Tuning a nanobody against a helical site on a bacterial protein

An aspartate projects from a helix of the target, a group-specific protein from the Terrabacteria group, with hydrophobic and charged residues around it. A nanobody (VHH) is modelled over this site. All structures here are computed, and every outcome is a prediction about their interfaces rather than a measurement.

Target sequence: MWKQSAAFIVKIKKGAIAMSKSKVMEIESIVENMISFQSMANEYDDTMKTHIDFFSKLAYQFSEYAMKSKSKEDYLCLVKDFVIELNKLNEKADFTLIETDEREQIYLFIENVSKKLGYIFDYDITEEEREW

Starting nanobody: QVQLVESGGGLVQPGGSLRLSCVASGFISNPRRGNWFRQAPGKEREFVAGVYWVFGTTYYADSVKGRFTVSRDDAKNTVYLQMNSLKPEDTGVYYCKRELSSSSDDLWGQGTQVTVSS

In silico complex, binder last:
């Protein structure tokens, strides 16, 4: 009984800690990071703002349509198309919009959406199509 | 079963314009792309233009870049093709294709004739 109670308490505490420390990687957080990095590099001009705004639009469209997915296959096709659009956007930005930090944040964002839908993957579902 | 119906074809002089529409008869739950293809007499069907349904970005065959504009209206379940500066070589039957998550579910229209002639 105590072992079961202690294991249950550890699970609850671990879950609560994960929830309280879990960074829900929201689109707005990624956008703020992009603006900060470009500003510190003295690269945040009207053209870069347009790229970041377009990233935001693409990410919101992804989230909206992901919630409408009827199957894991539909969702995977949406992920692939989203990654392809990000390839095009990053190329337009001379490969300076999406670098190591942005890649990690975008990956976490996609993973969070996958988890909300109840989809579990044992591989990086972005890797095959990703050029960033 | 969802059906695609093209309209807006016709006879036009070189340099003229036409606007094609492709309306789907029902809800499409897993859209990927809306595309236009064309087929001239005696030739293979060829890609003309397309749009990523969710994200709205467009892509074109080299032969139509700068002259044709593809778009979609999700609320109306419609794909459009605006064709400007038409040339005789644009003559053919224009087909709408709606690409879905599974290729076995892809939808084709029956086509609309475009004739560019003096």
């Amino acid at each position: 009984m105590w072992k079961q109670s202690a294991a249950f308490i550890v699970k609850i505490k671990k879950g609560a800690i994960a929830m309280s420390k879990s960074k829900v990687m929201e689109i707005e957080s990624i956008v703020e990071n992009m603006i900060s990095f470009q500003s510190m590099a003295n690269e945040y001009d009207d053209t870069m703002k347009t790229h970041i705004d377009f990233f935001s639009k693409l990410a919101y469209q992804f989230s909206e349509y992901a919630m409408k997915s009827k199957s894991k296959e539909d969702y995977l096709c949406l992920v692939k198309d989203f990654v392809i659009e990000l390839n095009k956007l990053n190329e337009k930005a001379d490969f300076t919009l999406i670098e190591t930090d942005e890649r990690e944040q975008i990956y976490l964002f996609i993973e969070n959406v996958s988890k909300k839908l109840g989809y579990i993957f044992d591989y990086d579902i972005t890797e095959e199509e990703r050029e960033w | 079963q969802v059906q695609l119906v093209e309209s807006g074809g016709g006879l036009v002089q070189p340099g003229g314009s036409l606007r094609l529409s492709c309306v789907a008869s029902g809800f499409i739950s897993n859209p990927r792309r809306g595309n236009w293809f064309r087929q001239a007499p005696g030739k293979e069907r060829e890609f003309v233009a397309g749009v990523y349904w969710v994200f709205g970005t467009t892509y074109y065959a080299d032969s139509v870049k700068g002259r044709f504009t593809v778009s979609r209206d999700d609320a109306k379940n419609t794909v459009y093709l605006q064709m400007n500066s038409l040339k005789p070589e644009d003559t053919g039957v224009y087909y709408c294709k709606r690409e879905l998550s599974s290729s076995s579910d892809d939808l084709w229209g029956q086509g609309t004739q475009v004739t560019v002639s003096s």

Residues are numbered sequentially along each chain, not by an antibody scheme. At the start, the aspartate, target D81, forms a salt bridge with binder R32 and lies against binder Y52 and F55. Each trial alters the parent sequence, meaning the best design so far, and is compared with it.

Trial 1. S103→R is predicted to be unfavorable for binding the target. This CDR3 serine has no steady contact in the parent sequence. An arginine might be expected to pair with nearby target E73, but the variant has no reliable pose, so its contacts cannot explain the loss. S103 stays.

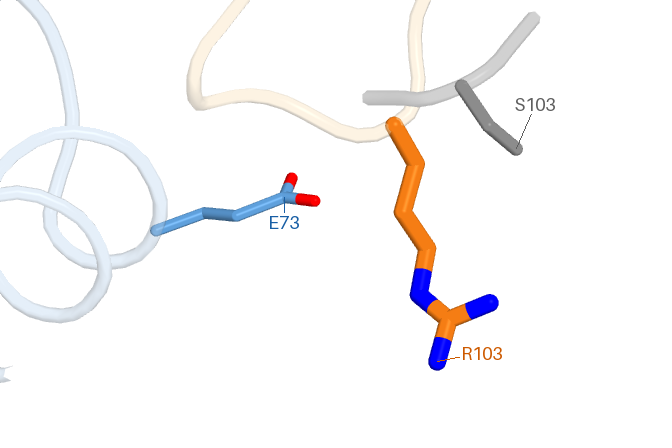
S103→R laid onto the parent's pose near target E73, with the old side chain gray, the new one orange and target residues blue, as in all the close-ups. Here and below, any dashes link polar atoms that lie close in one sampled model; the text goes by what most predictions agree on, which may be fewer bonds.

Trial 2. With S101→G, the binder's predicted hold is neither tighter nor looser. The CDR3 serine packs against target D74 and hydrogen-bonds to it, whereas glycine only grazes D74 and C77. Neighboring binder S102 gains a backbone hydrogen bond to D74, which may compensate. The change is not kept.

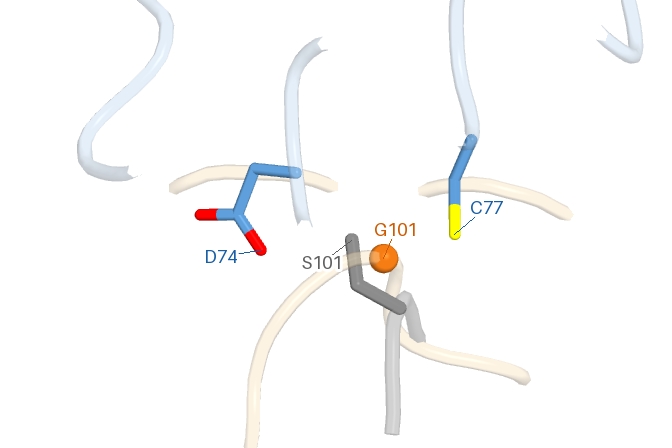
S101→G beside target D74 and C77.

Trial 3. Introducing Y52→L should make binding tighter. In CDR2, tyrosine rests against target D81, while leucine rests against E85, a helical turn further along. A branched aliphatic chain may fit the carbon stems of these acidic residues better than a broad ring does. L52 joins the parent sequence.

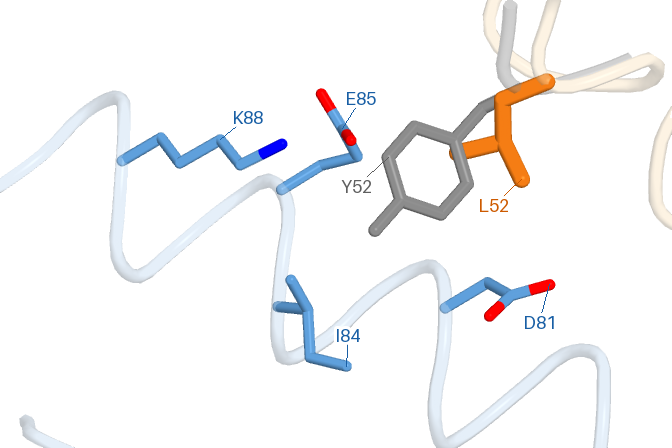
Y52→L with target D81, I84, E85 and K88.

Trial 4. The computed verdict on F55→S with S101→H is greatly reduced binding. F55, in CDR2, nestles among target L58, F62, L78 and F82 and also touches Q61, D81 and E85. Binder S101 hydrogen-bonds to target D74. The variant gives up a ring in one place and adds one in the other, and no dependable pose emerges. This trial cannot divide the blame, and both changes are dropped.

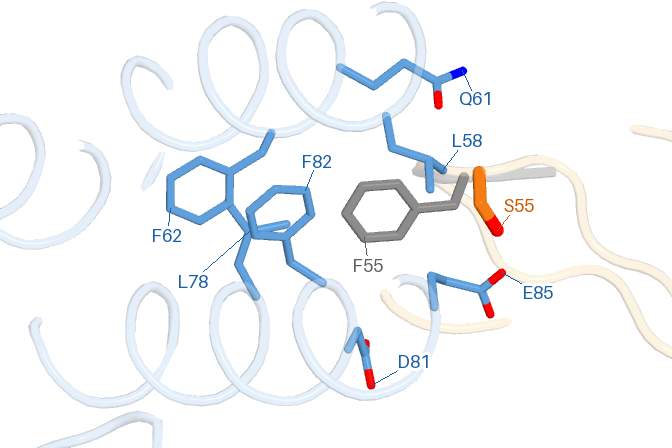
F55→S laid onto the parent's pose among target L58, Q61, F62, L78, D81, F82 and E85.

Trial 5. The modelled interaction of the F55→L variant loses much of the parent sequence's strength. Leucine is still hydrophobic, yet the binder no longer settles convincingly on the target. The pocket lined by target F62 and F82 seems to need the size or flat face of a phenyl ring as well as its oiliness. F55 stays.

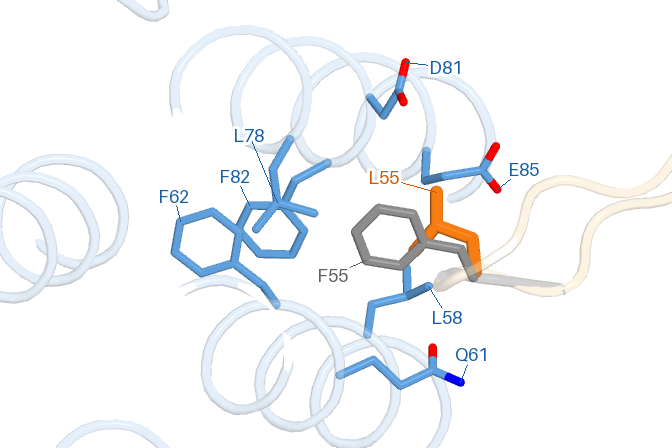
F55→L laid onto the parent's pose, with target L58, F62, F82 and their neighbors.

Trial 6. N30→S is predicted to be binding-neutral. The CDR1 asparagine lies against target D74, and serine keeps that contact while adding a hydrogen bond. A hydroxyl suits a carboxylate, but the bond may only replace one that each would make with water. The parent sequence keeps N30.

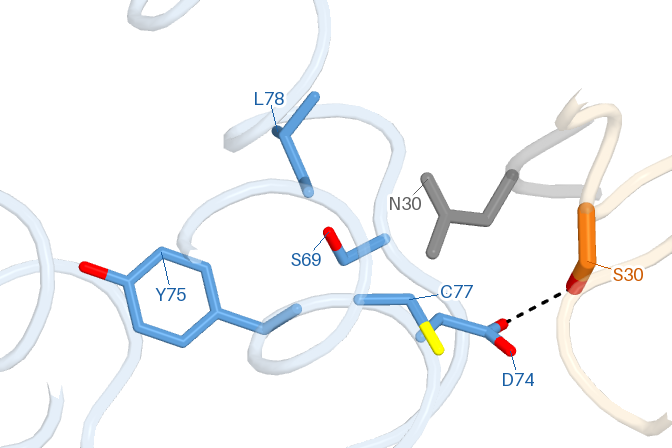
N30→S with target S69, D74, Y75, C77 and L78.

Trial 7. F55→H is strongly unfavorable in the prediction, and the variant cannot be placed with confidence. Histidine preserves a flat ring, but a smaller and more polar one. Burying its nitrogens where phenylalanine meets target L58, F62 and F82 is probably costly, so aromatic character alone seems insufficient. The change is discarded.

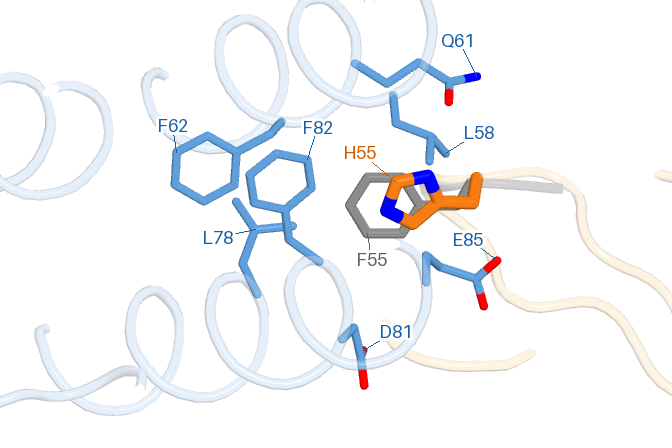
F55→H laid onto the parent's pose, with target L58, F62, F82 and nearby residues.

Trial 8. After L52→I, the modelled hold on the target is about the same. Leucine packs against target E85, while isoleucine only brushes D81, E85 and K88. Elsewhere, binder R33 gains a salt bridge to D81 and binder Y59 meets K88, but binder V54 loses its backbone hydrogen bond to Q61. These shifts may cancel, and L52 remains.

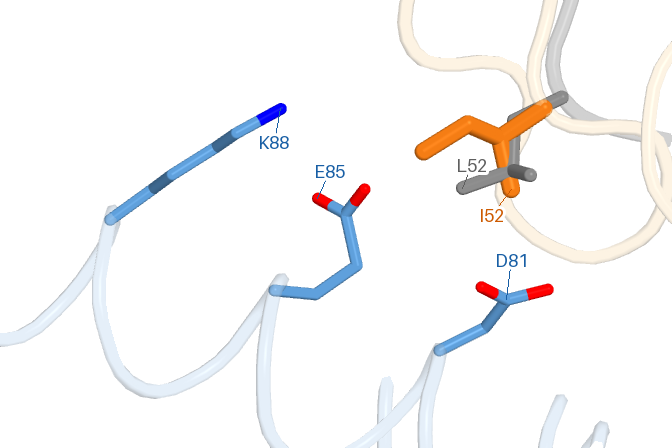
L52→I beside target D81, E85 and K88.

Trial 9. Adding S102→R should leave binding no different. The CDR3 serine hardly reaches target E73, and arginine extends far enough to lie against it. No salt bridge appears despite the opposite charges, which may be why the extra contact earns nothing. S102 is retained.

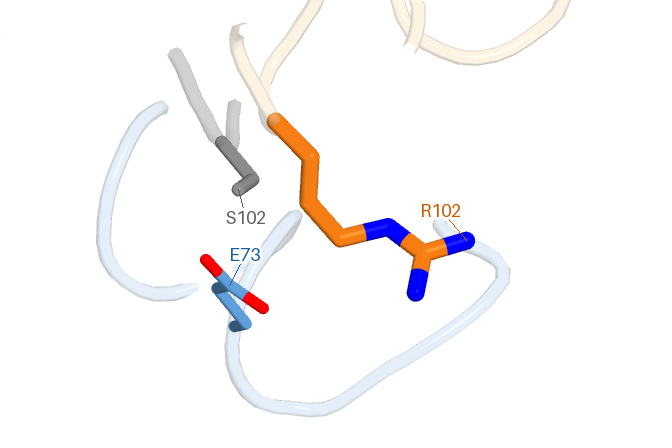
S102→R next to target E73.

Trial 10. For N30→M with F55→Q, the predicted verdict is sharply reduced binding. Methionine replaces a polar residue beside target D74, and glutamine puts a flexible amide where the phenyl ring meets the hydrophobic pocket. No trustworthy pose results. Earlier trials make position 55 the likelier cause, but neither change is tested alone, and neither is kept.

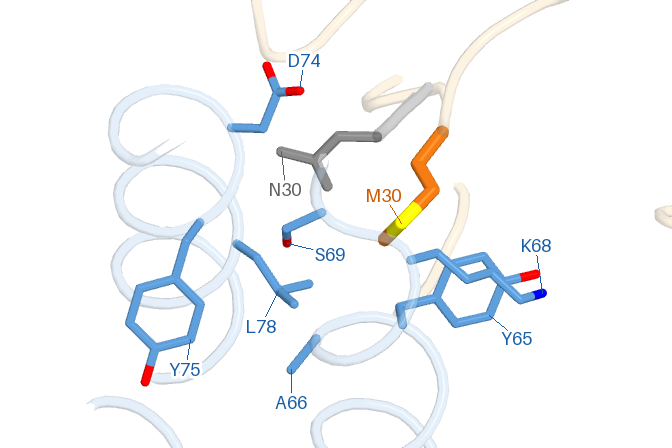
N30→M laid onto the parent's pose near target Y65, S69, D74 and L78.

Trial 11. With T57→S and S101→G, the computed interaction gains strength over the parent sequence. In CDR2, serine preserves the threonine's hydrogen bond to target E85 and adds another through its backbone. Glycine gives up the serine's bond to target D74 and only skims E73, D74 and C77.

Other contacts shift too. Binder R33 forms a salt bridge with target D81, the backbone of binder T58 bonds to K88, and binder S102 bonds to E73, while the binder's own framework D74 loses its bond to target Y65. Smaller side chains may let the loops settle closer. S101→G was neutral in an earlier background, but T57→S is never tried alone, so the credit belongs to the pair. Both are carried forward.

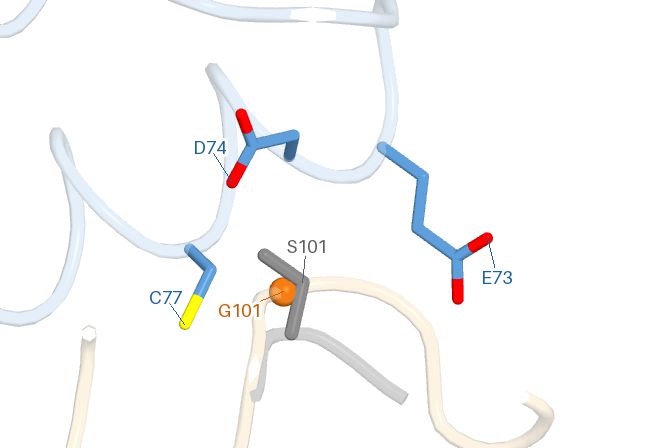
S101→G with target E73, D74 and C77.

Trial 12. F55→S, now on its own, is a large predicted loss for binding, again with no reliable pose. Serine is too short and polar to replace the ring's contacts with target L58, F62 and F82. This change could therefore account for trial 4 by itself, although the effect of S101→H remains unknown. F55 stays.

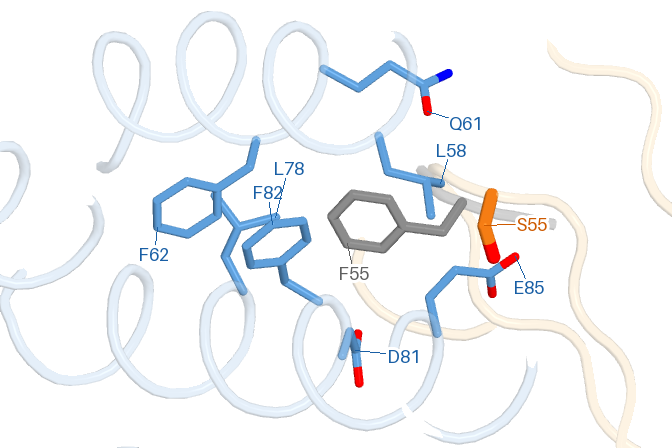
F55→S laid onto the parent's pose, with target L58, F62, L78, F82 and their neighbors.

Trial 13. Y59→L is predicted to be highly favorable. The CDR2 tyrosine packs against target I84 and K88, whereas leucine touches them only lightly, and binder R32 also loses contact with target C77. These thinner contacts do not explain the gain, though removing a bulky ring may ease the fit against the helix. L59 enters the parent sequence.

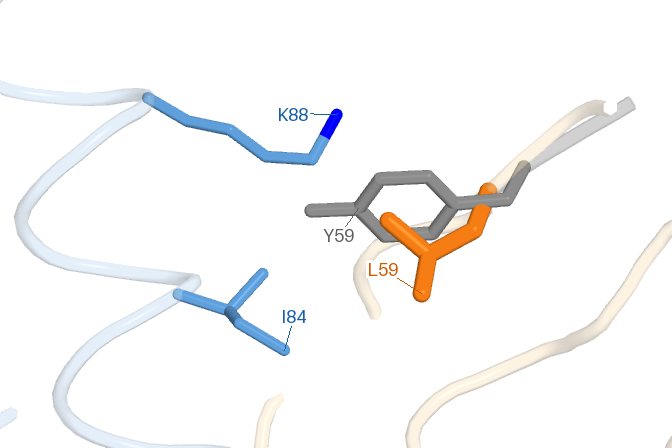
Y59→L beside target I84 and K88.

Trial 14. L52→V makes the predicted hold much looser. Leucine now spans target D81, I84 and E85, but valine reaches only D81. Binder N30 also loses a hydrogen bond to target D74, and binder S57 loses its backbone bond to E85. Since isoleucine was tolerated earlier, the trouble is more likely valine's smaller size than its branching near the backbone. L52 is kept.

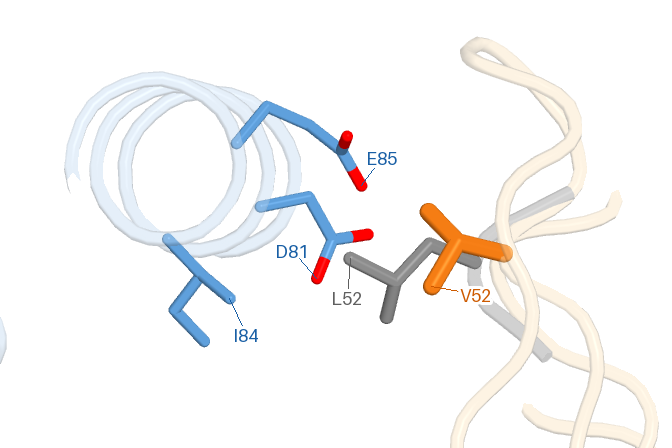
L52→V with target D81, I84 and E85.

Trial 15. Bringing in N30→W should weaken binding. In the current parent sequence, asparagine touches target K70 and hydrogen-bonds to D74. Tryptophan abandons both and lies against Y65 and K68 instead. Together with the neutral serine result, this suggests that a small polar residue serves better here than a large ring. N30 remains.

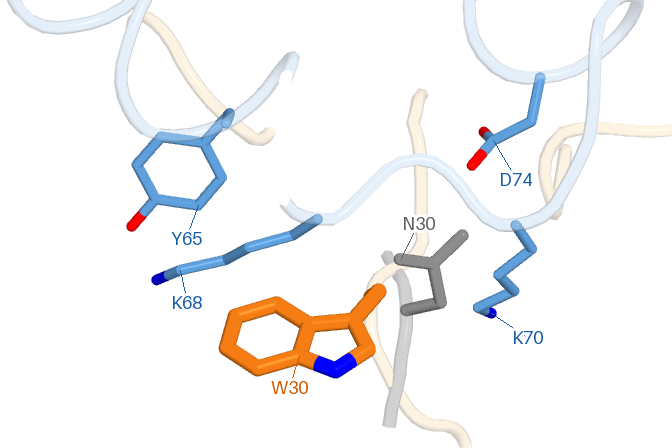
N30→W with target Y65, K68, K70 and D74.

Trial 16. The modelled verdict on F55→D is severely reduced binding, with no credible pose. Aspartate would bring a negative charge into a hydrophobic pocket bordered by target D81 and E85. Repulsion may add to the cost, but uncharged replacements fare badly too, so losing the phenyl ring is probably enough. The change is rejected.

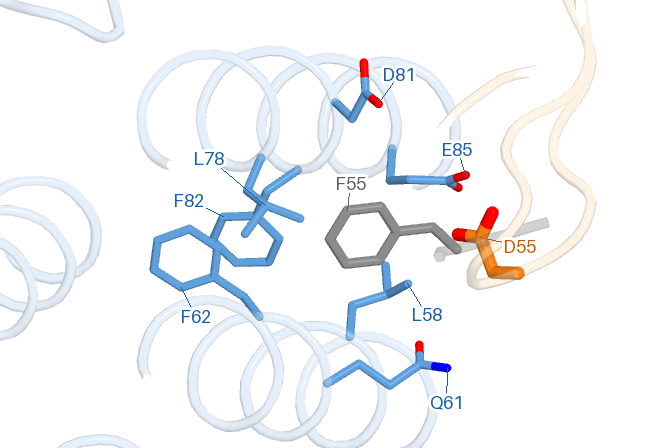
F55→D laid onto the parent's pose, with target F62, D81, F82, E85 and nearby residues.

Trial 17. The F55→W variant's predicted interaction loses strength against the parent sequence, though less than with the smaller replacements. Tryptophan keeps the contacts with target L58, Q61, F62, D81, F82 and E85 and adds a hydrogen bond to Q61. However, binder V54 loses target L78, and binder S57 loses its backbone bond to E85. The larger ring seems to occupy the pocket at its neighbors' expense. F55 stays.

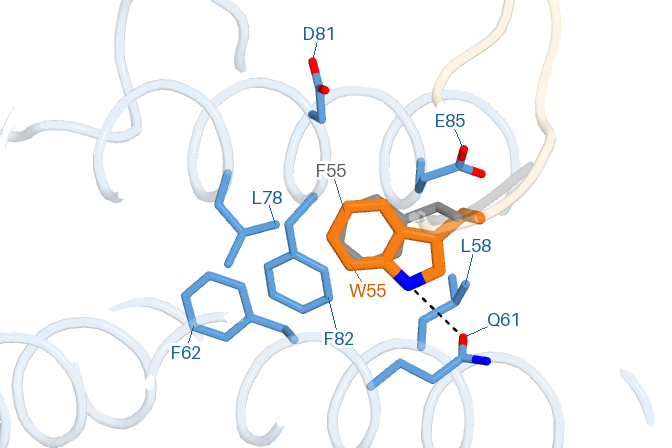
F55→W among target L58, Q61, F62, L78, D81, F82 and E85.

Trial 18. S102→T is binding-neutral in the prediction. Serine hydrogen-bonds to target E73, while threonine makes only glancing contact with S71 and E73. As with arginine earlier, the result suggests that little depends on this side chain. The change is not adopted.

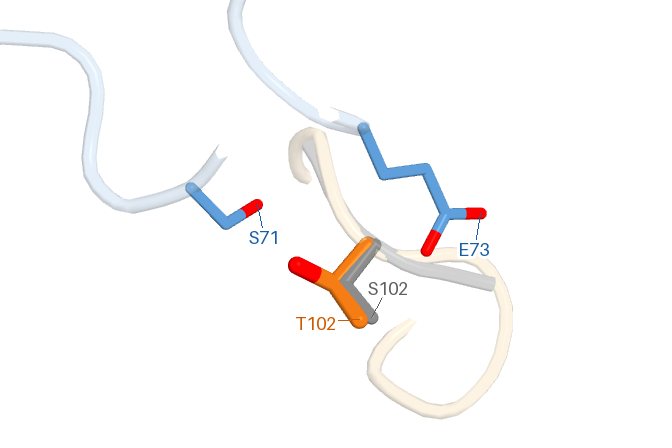
S102→T beside target S71 and E73.

The best design is the one from trial 13, carrying Y52→L, T57→S, Y59→L and S101→G. It has a confidently modelled interface and is predicted to bind far better than the starting nanobody.

Final sequence: QVQLVESGGGLVQPGGSLRLSCVASGFISNPRRGNWFRQAPGKEREFVAGVLWVFGSTLYADSVKGRFTVSRDDAKNTVYLQMNSLKPEDTGVYYCKRELGSSSDDLWGQGTQVTVSS

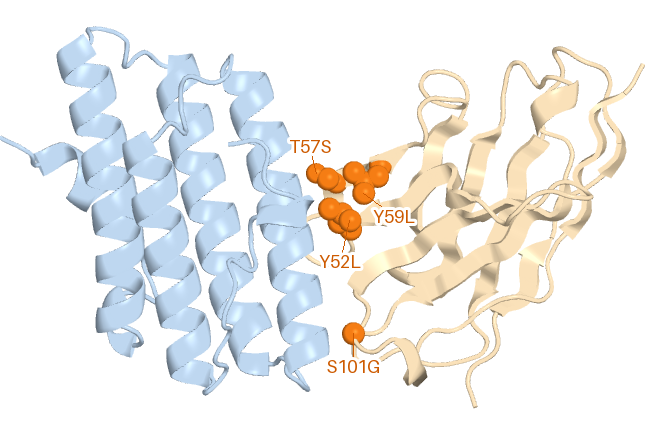
The final complex, with the target pale blue, the binder pale orange and the side chains that differ from the start as orange spheres.

Above all, the predictions favor phenylalanine at binder position 55, in the pocket formed by target L58, F62 and F82, with binder V54 alongside against Y65 and L78. Along the helix bearing target D81, I84, E85 and K88, they favor a leucine-sized aliphatic residue at binder position 52 and leucine over tyrosine at 59. Serine at 57, which hydrogen-bonds to E85, is favored together with glycine at 101.

Polar contacts complete the modelled interface. Binder R32 and R33 pair with target D74 and D81, and binder D105 with target K70, though no trial changes these residues. A small polar residue suits binder position 30 beside target D74, while CDR3 serines meet E73 and position 102 tolerates substitution. The predictions argue against smaller, polar or bulkier replacements at binder position 55, valine at 52, tryptophan at 30 and arginine at 103.